Biochemist: A lone cysteine sits among the helices that form this site on a Micrococcales transposase. The designed partner is an 82-residue minibinder.

Target sequence: MADYRLILSLLVQDYSYREIEAMAHCSHRAIAKARTVADTRGLSTKPEVEALSADALDQLFTDGRKSGDTDFVPIDVDAVIKARIGRKKPPLKVLWARYLNIPAPTPSTRHYRYERFCQIIAEHVRTHDLTEYLEV

Starting binder: SSASEEIVLALFELYFEINVDRLQLAAEGDSDLSDDELDDMYYEFEDFIDYIYENFDLSEEVISEFRSMLKEFEKLIKKFKQ

Modelled complex:
């Protein structure tokens, strides 16, 4: 479990990612998540980080949950991959355009930008058992 | 057989295209990629090739092609860091 209070504290003191990895014994991914939180919430000083309650920290770094303000239209990642392993192989930009045409279920639900669309597919490809695509 | 190899090649090409697009977006100013993030992209790509090699029965020719494409990707990263 990453110590996000320590990571945030080191980030606002301008330690490098390599220094933070060594000092907090954490992954680059955890540091990147904490950087996003610090930038989004305007956390810039050690006293600001130290003033955060345990509950506030938990809310900022909740695992496996969606933001309460904005939901995103889900990407059918298997459909994208199946299209790309087929003969036609539509360009990724075309597949993203098809994704954008899926109606948002509420006015506050948004579509992922292309950059994030690509990241989500890459993460799936990197982390999932791809042998499953051979059998179906 | 050849159908399996075609699927693995398509999965590899998809991953390669994604990473090239991420570099292109950064080059156009649509996103930021730090030197550390660029290094991570390279090592993740290398790890992906190792995963493919370990989990699929591929000819040496196919693996050699994948490693050659990784070298092309490395050249793109070096160009971007400049």
């Amino acid at each position: 479990m990453a110590d996000y209070r320590l990571i945030l504290s080191l980030l606002v003191q301008d330690y490098s990612y390599r220094e933070i990895e060594a000092m907090a014994h954490c992954s680059h991914r955890a540091i990147a998540k904490a950087r996003t939180v610090a930038d989004t919430r305007g956390l810039s000083t050690k006293p600001e980080v130290e003033a955060l309650s345990a509950d506030a920290l938990d809310q900022l770094f909740t695992d496996g949950r969606k933001s309460g303000d904005t939901d995103f239209v889900p990407i059918d990642v298997d459909a994208v991959i199946k299209a790309r392993i087929g003969r036609k192989k539509p360009p990724l930009k075309v597949l993203w355009a098809r994704y954008l045409n899926i109606p948002a279920p509420t006015p506050s639900t948004r579509h992922y930008r292309y950059e994030r669309f690509c990241q989500i597919i890459a993460e799936h490809v990197r982390t999932h058992d791809l042998t499953e695509y051979l059998e179906v | 057989s050849s159908a399996s190899e075609e699927i693995v090649l398509a999965l590899f090409e998809l991953y390669f295209e994604i990473n090239v697009d991420r570099l292109q977006l950064a080059a156009e100013g649509d996103s930021d990629l730090s030197d550390d993030e660029l290094d991570d992209m390279y090592y993740e790509f290398e790890d992906f090739i190792d995963y493919i090699y370990e989990n699929f029965d591929l000819s040496e020719e196919v693996i050699s092609e994948f490693r050659s494409m990784l070298k092309e990707f490395e050249k793109l990263i070096k160009k971007f860091k400049q």

Structural biologist: Structures and binding effects alike are computed, with no experimental test. Each trial alters the template, the best design so far. Substituted residues are the binder's, and the partners they touch are the target's.

Biochemist: The first trial is D21->I with Y51->F. D21 hydrogen-bonds to target Y114, and Y51 to the backbone of L130. A better or worse binder?

Structural biologist: Neither; it is predicted to stay comparable. The pose shifts, I21 rests against Y114, and F51 grazes L130. Both hydrogen bonds seem dispensable. The template stays.

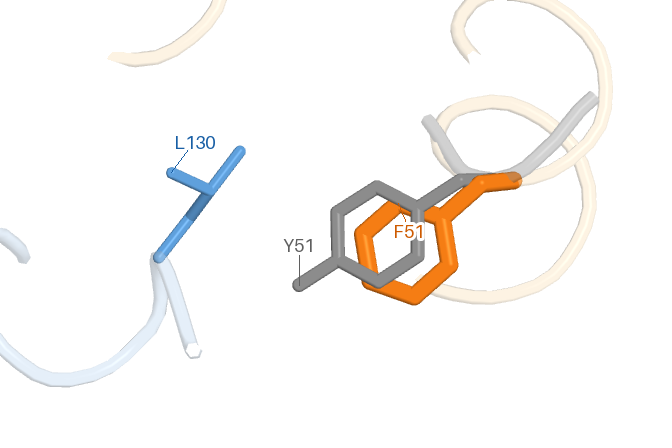
Y51->F near target L130, with the old binder overlaid on the new pose (old side chain gray, new orange, target residues blue). The close-ups each come from a single predicted structure, whose polar contacts are dashed; some don't hold up in repeat predictions, and the text doesn't count them.

Biochemist: Next are V8->I and L11->I in the first helix. V8 has no steady partner; L11 touches target I85 and L130. Do they strengthen binding?

Structural biologist: Yes, in the prediction. I8 reaches L134, while I11 adds I81, V125 and Y133. Together they probably fill this hydrophobic patch more fully. This becomes the template.

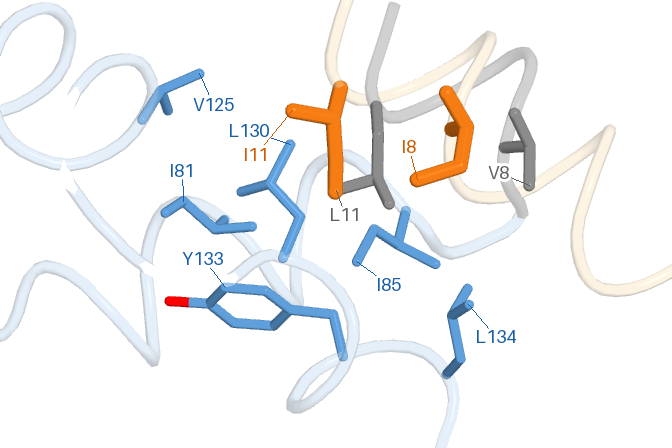
L11->I and V8->I with target I81, I85, V125, L130, Y133 and L134.

Biochemist: D36->S changes a residue without steady contacts, and F56->L a loop residue touching target L130, T131 and L134. Stronger or weaker?

Structural biologist: About on par, as modeled. S36 stays free and L56 keeps only L130, which may be nonpolar contact enough. Neither is retained.

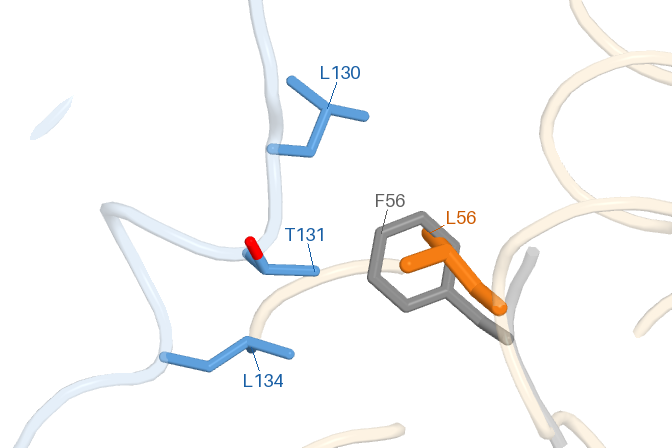
F56->L beside target L130, T131 and L134.

Biochemist: Would Y15->K with R22->K bind better or worse? Y15 lies against target A122, V125 and R126, and R22 against Q119.

Structural biologist: Far worse, by prediction, so both are dropped. K15 keeps only V125, and K22 loses Q119. Lysine may cover this surface poorly while bringing positive charge toward R126.

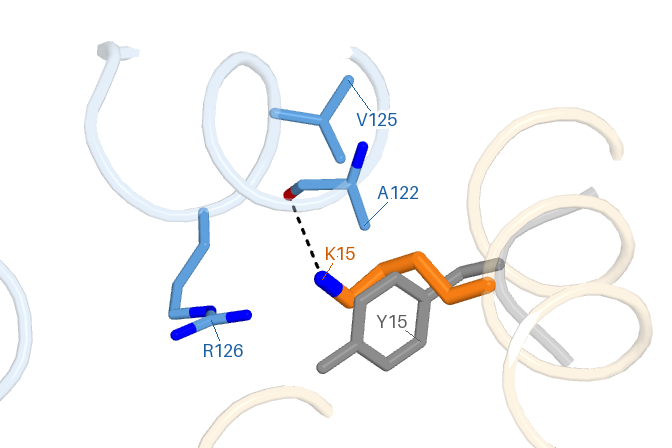
Y15->K with target A122, V125 and R126.

Biochemist: Take I18->N with E44->P. I18 nestles among target L92, C118, I121 and A122; E44 forms a salt bridge with R126. What kind of binder results?

Structural biologist: A much worse one, computationally, and the template stands. No reliable binding mode emerges. Asparagine is polar for that pocket, and proline could disrupt the binder's second helix.

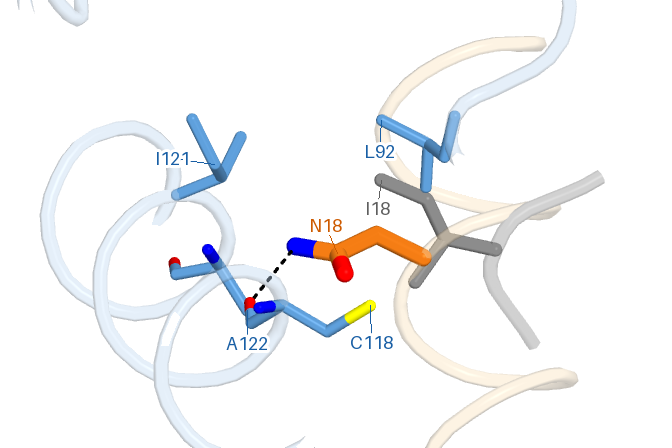
I18->N with target L92, C118, I121 and A122.

Biochemist: I7 touches target I85, Y133 and L134, and Y51 touches L130. Does I7->L with Y51->N strengthen binding?

Structural biologist: No, predicted binding gets far weaker, and both are discarded. L7 loses Y133, N51 has no steady partner, and binder I11 loses I81 and V125. The hydrophobic cluster apparently loosens.

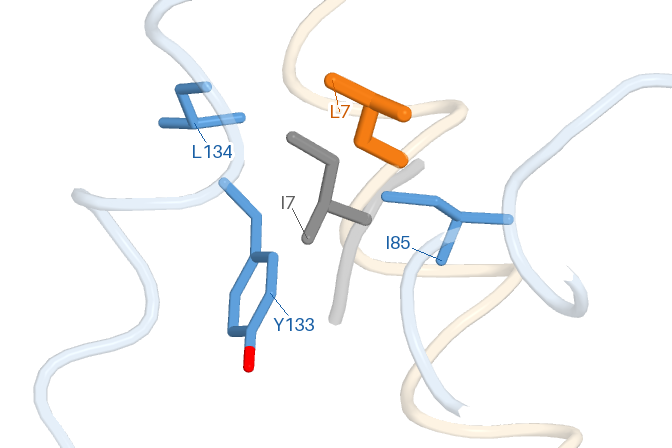
I7->L with target I85, Y133 and L134.

Biochemist: Is Y15->M with F56->N stronger or weaker? Y15 covers target A122, V125 and R126; F56 covers L130, T131 and L134.

Structural biologist: Much weaker, the model says, so the template holds. M15 loses R126, and N56 only brushes L134. Losing both rings plausibly leaves too little nonpolar cover.

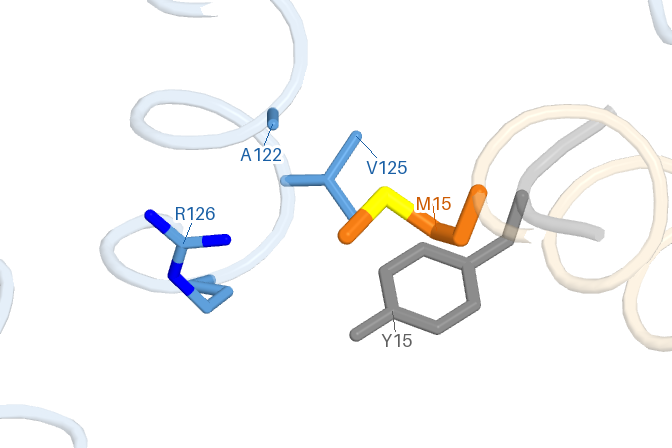
Y15->M with target A122, V125 and R126.

Biochemist: Now I11->F, L14->M, D39->L and Y51->H. I11 fills the hydrophobic patch, L14 touches target I81, R84 and L92, D39 is free, and Y51 touches L130. Better or worse?

Structural biologist: Far worse in the prediction; none is kept. F11 retains the same partners, but M14 loses L92, H51 loses L130, and L39 merely skims H28. Binder I7 loses I85 and Y133, perhaps crowded by the phenylalanine.

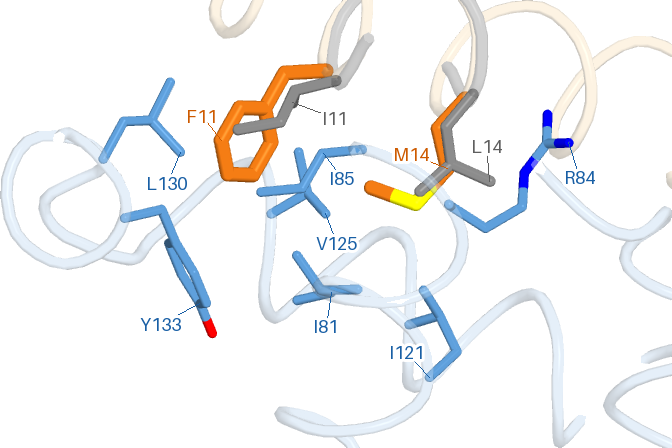
I11->F and L14->M with target I81, R84, I85, V125, L130 and Y133.

Biochemist: Consider L14->V, S31->L, E44->V and F48->I. L14 spans target I81, R84 and L92, S31 grazes E115, E44 pairs with R126, and F48 covers V125, R126 and L130. A better binder?

Structural biologist: A far worse one, as computed, leaving the template unchanged. V14 keeps only R84, L31 is free, V44 touches R126 without the salt bridge, and I48 hardly reaches L130. The smaller side chains probably leave gaps.

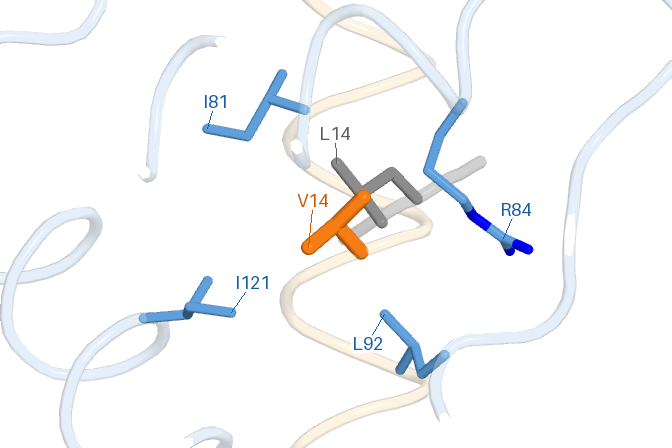
L14->V with target I81, R84, L92 and I121.

Biochemist: S4 touches target L134, and Y51 touches L130. Does S4->K with Y51->K strengthen binding?

Structural biologist: No, predicted binding stays about the same, and neither is adopted. K4 still touches L134, while K51 hydrogen-bonds to the backbone of R126 and H128, possibly compensating for the lost ring.

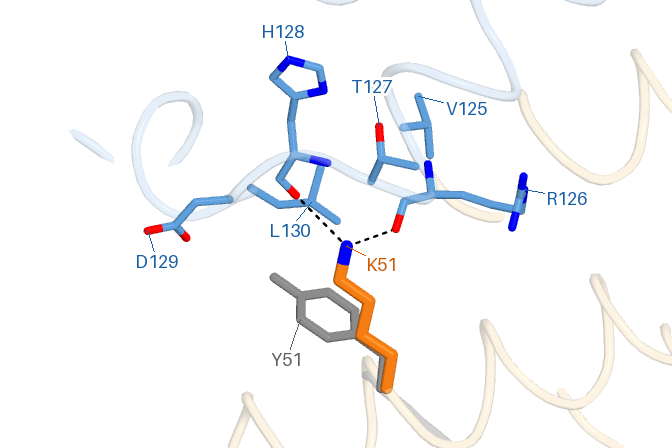
Y51->K beside target R126, H128 and L130.

Biochemist: Then R22->M, F48->Y, N55->K and F56->Y. R22 touches target Q119, F48 covers V125, R126 and L130, N55 is free, and F56 meets L130, T131 and L134. Stronger or weaker?

Structural biologist: Stronger, by prediction. M22 adds C118, Y48 hydrogen-bonds to the backbone of V125, and K55 forms a salt bridge with D129. Y56 hydrogen-bonds to D129 and the backbone of L130. The tyrosines likely preserve aromatic packing while satisfying polar groups, though no substitution earns credit alone. All four enter the template.

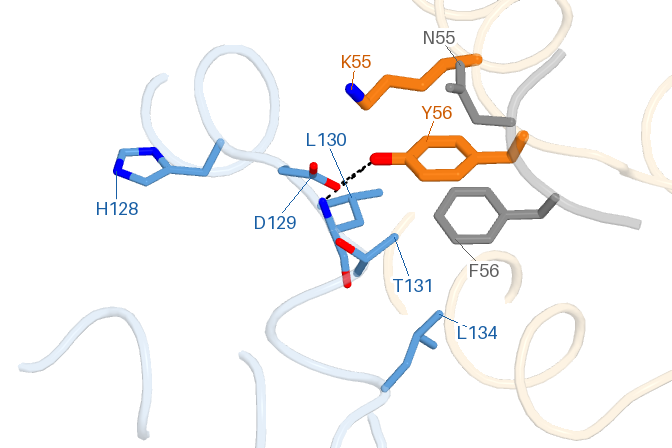
F56->Y and N55->K with target D129, L130 and T131.

Biochemist: How would I7->V, L14->H, Y15->L and E44->P bind? I7 meets target I85, Y133 and L134; L14 meets I81, R84 and L92; Y15 meets A122 and R126; E44 pairs with R126.

Structural biologist: Far worse than the template, which stays. The prediction finds no trustworthy arrangement. Reduced packing, a polar histidine and a helix-breaking proline could each contribute.

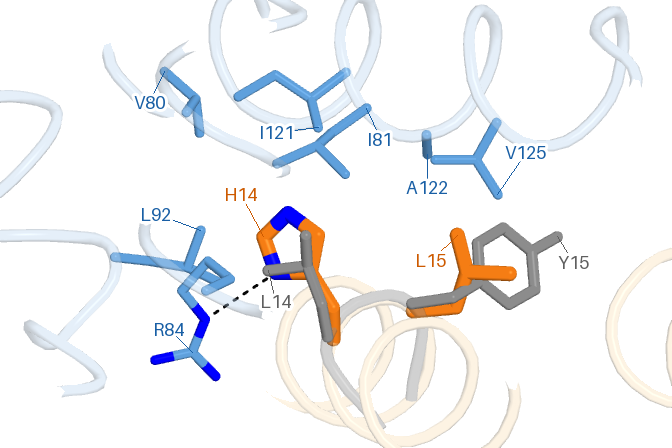
L14->H and Y15->L with target I81, R84, L92, A122 and V125.

Biochemist: Next, L14->I, E44->K, D47->N and Y56->K. L14 touches target I81, R84 and L92, E44 pairs with R126, D47 is free, and Y56 bonds to D129 and L130. A better or worse binder?

Structural biologist: A much worse one, as modeled, so all are dropped. The pose moves, I14 loses L92, N47 stays free, and K56 loses the hydrogen bonds. K44 sits near R126, where like charges probably repel.

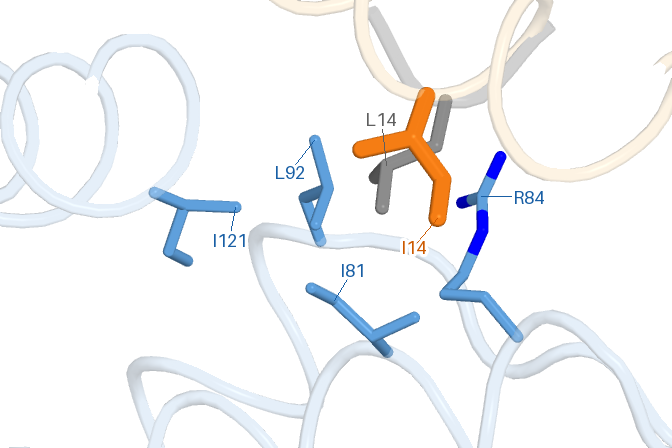
L14->I with target I81, R84, L92 and I121.

Biochemist: I18 occupies the pocket by target C118, and E44 pairs with R126. Does I18->L with E44->Q strengthen binding?

Structural biologist: No, it is expected to stay about the same, and the template remains. L18 keeps the same partners, and Q44 hydrogen-bonds to R126. A similar-sized aliphatic and a neutral hydrogen-bonding partner seem adequate.

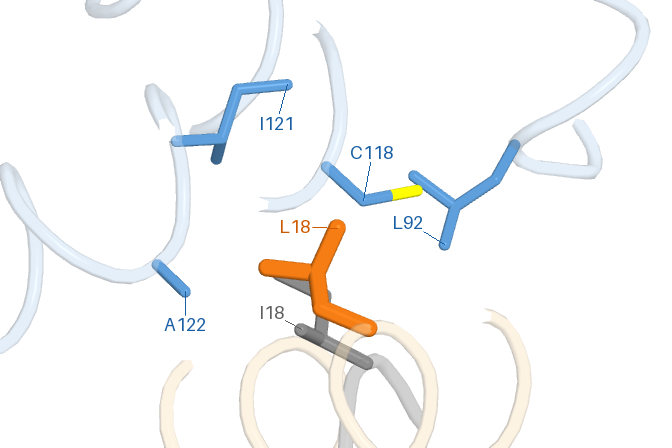
I18->L with target L92, C118, I121 and A122.

Biochemist: Is the variant with E17->F, L33->F, E44->D and D47->E stronger or weaker? E17 and E44 form salt bridges with target R84 and R126 respectively, L33 touches E115, and D47 is free.

Structural biologist: Predicted to be far weaker, so none carries forward. F17 only skims R84 and L92, F33 skims R29, and E47 skims R126. The shorter D44 holds R126 through a backbone hydrogen bond. Losing both salt bridges may explain the decline.

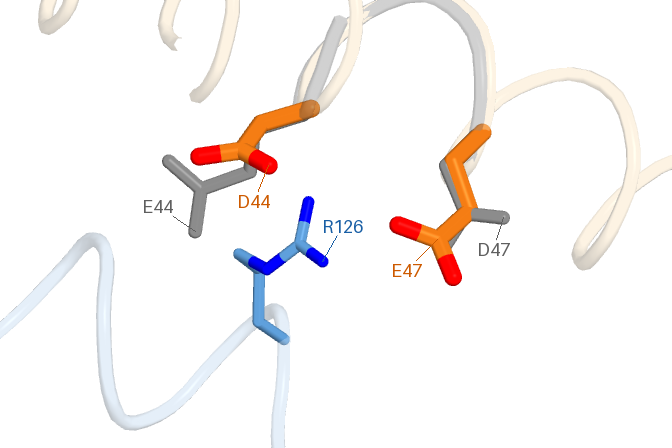
E44->D and D47->E near target R126, with the old binder overlaid on the new pose.

Biochemist: Would I18->Y, M22->W, D30->R and Y56->E bind better or worse? I18 and M22 adjoin target C118, D30 is free, and Y56 bonds to D129 and L130.

Structural biologist: Far worse, computationally, with no dependable placement, so none is kept. The large rings may overfill the pocket, and E56 could repel D129.

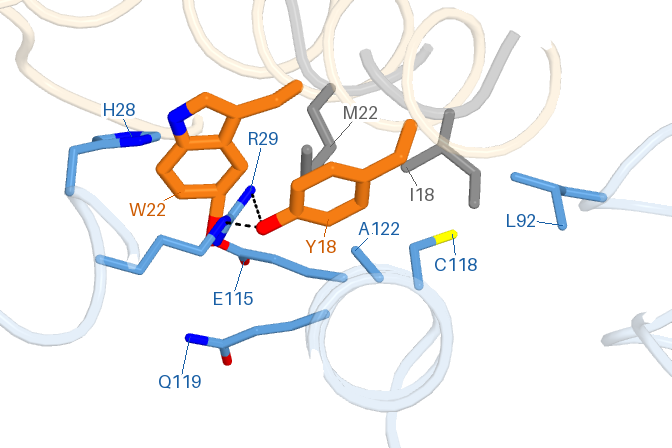
I18->Y and M22->W with target L92, C118, Q119 and A122.

Biochemist: Which design comes out best, and what does this target want?

Structural biologist: The one carrying V8->I, L11->I, R22->M, F48->Y, N55->K and F56->Y. It is predicted to bind better than the start, with a confidently modeled interface.

Final binder: SSASEEIILAIFELYFEINVDMLQLAAEGDSDLSDDELDDMYYEFEDYIDYIYEKYDLSEEVISEFRSMLKEFEKLIKKFKQ

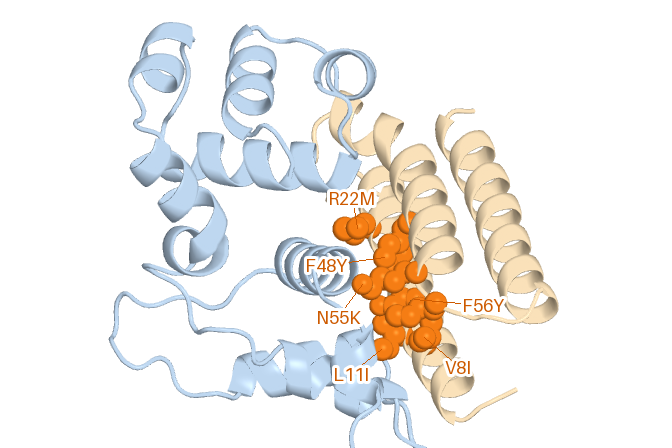
The final complex, target pale blue and binder pale orange, with side chains that differ from the start as orange spheres.

Structural biologist: The predictions favor an aliphatic stripe on the binder's first helix: I7 and I11 against target I85 and Y133, L14 reaching L92, and isoleucine or leucine at 18 beside C118, flanked by M22. They favor aromatics at binder 15 and 48, near target R126. At the edges, binder E17 pairs with target R84, glutamate or glutamine at 44 meets R126, and K55 and Y56 engage D129. Binder position 51 accepts phenylalanine or lysine.

They disfavor designs with polar or bulky residues at binder 18, replacements for L14 or Y15, proline or lysine at 44, or asparagine or charged residues at 56. Since substitutions come in groups, each preference remains an inference.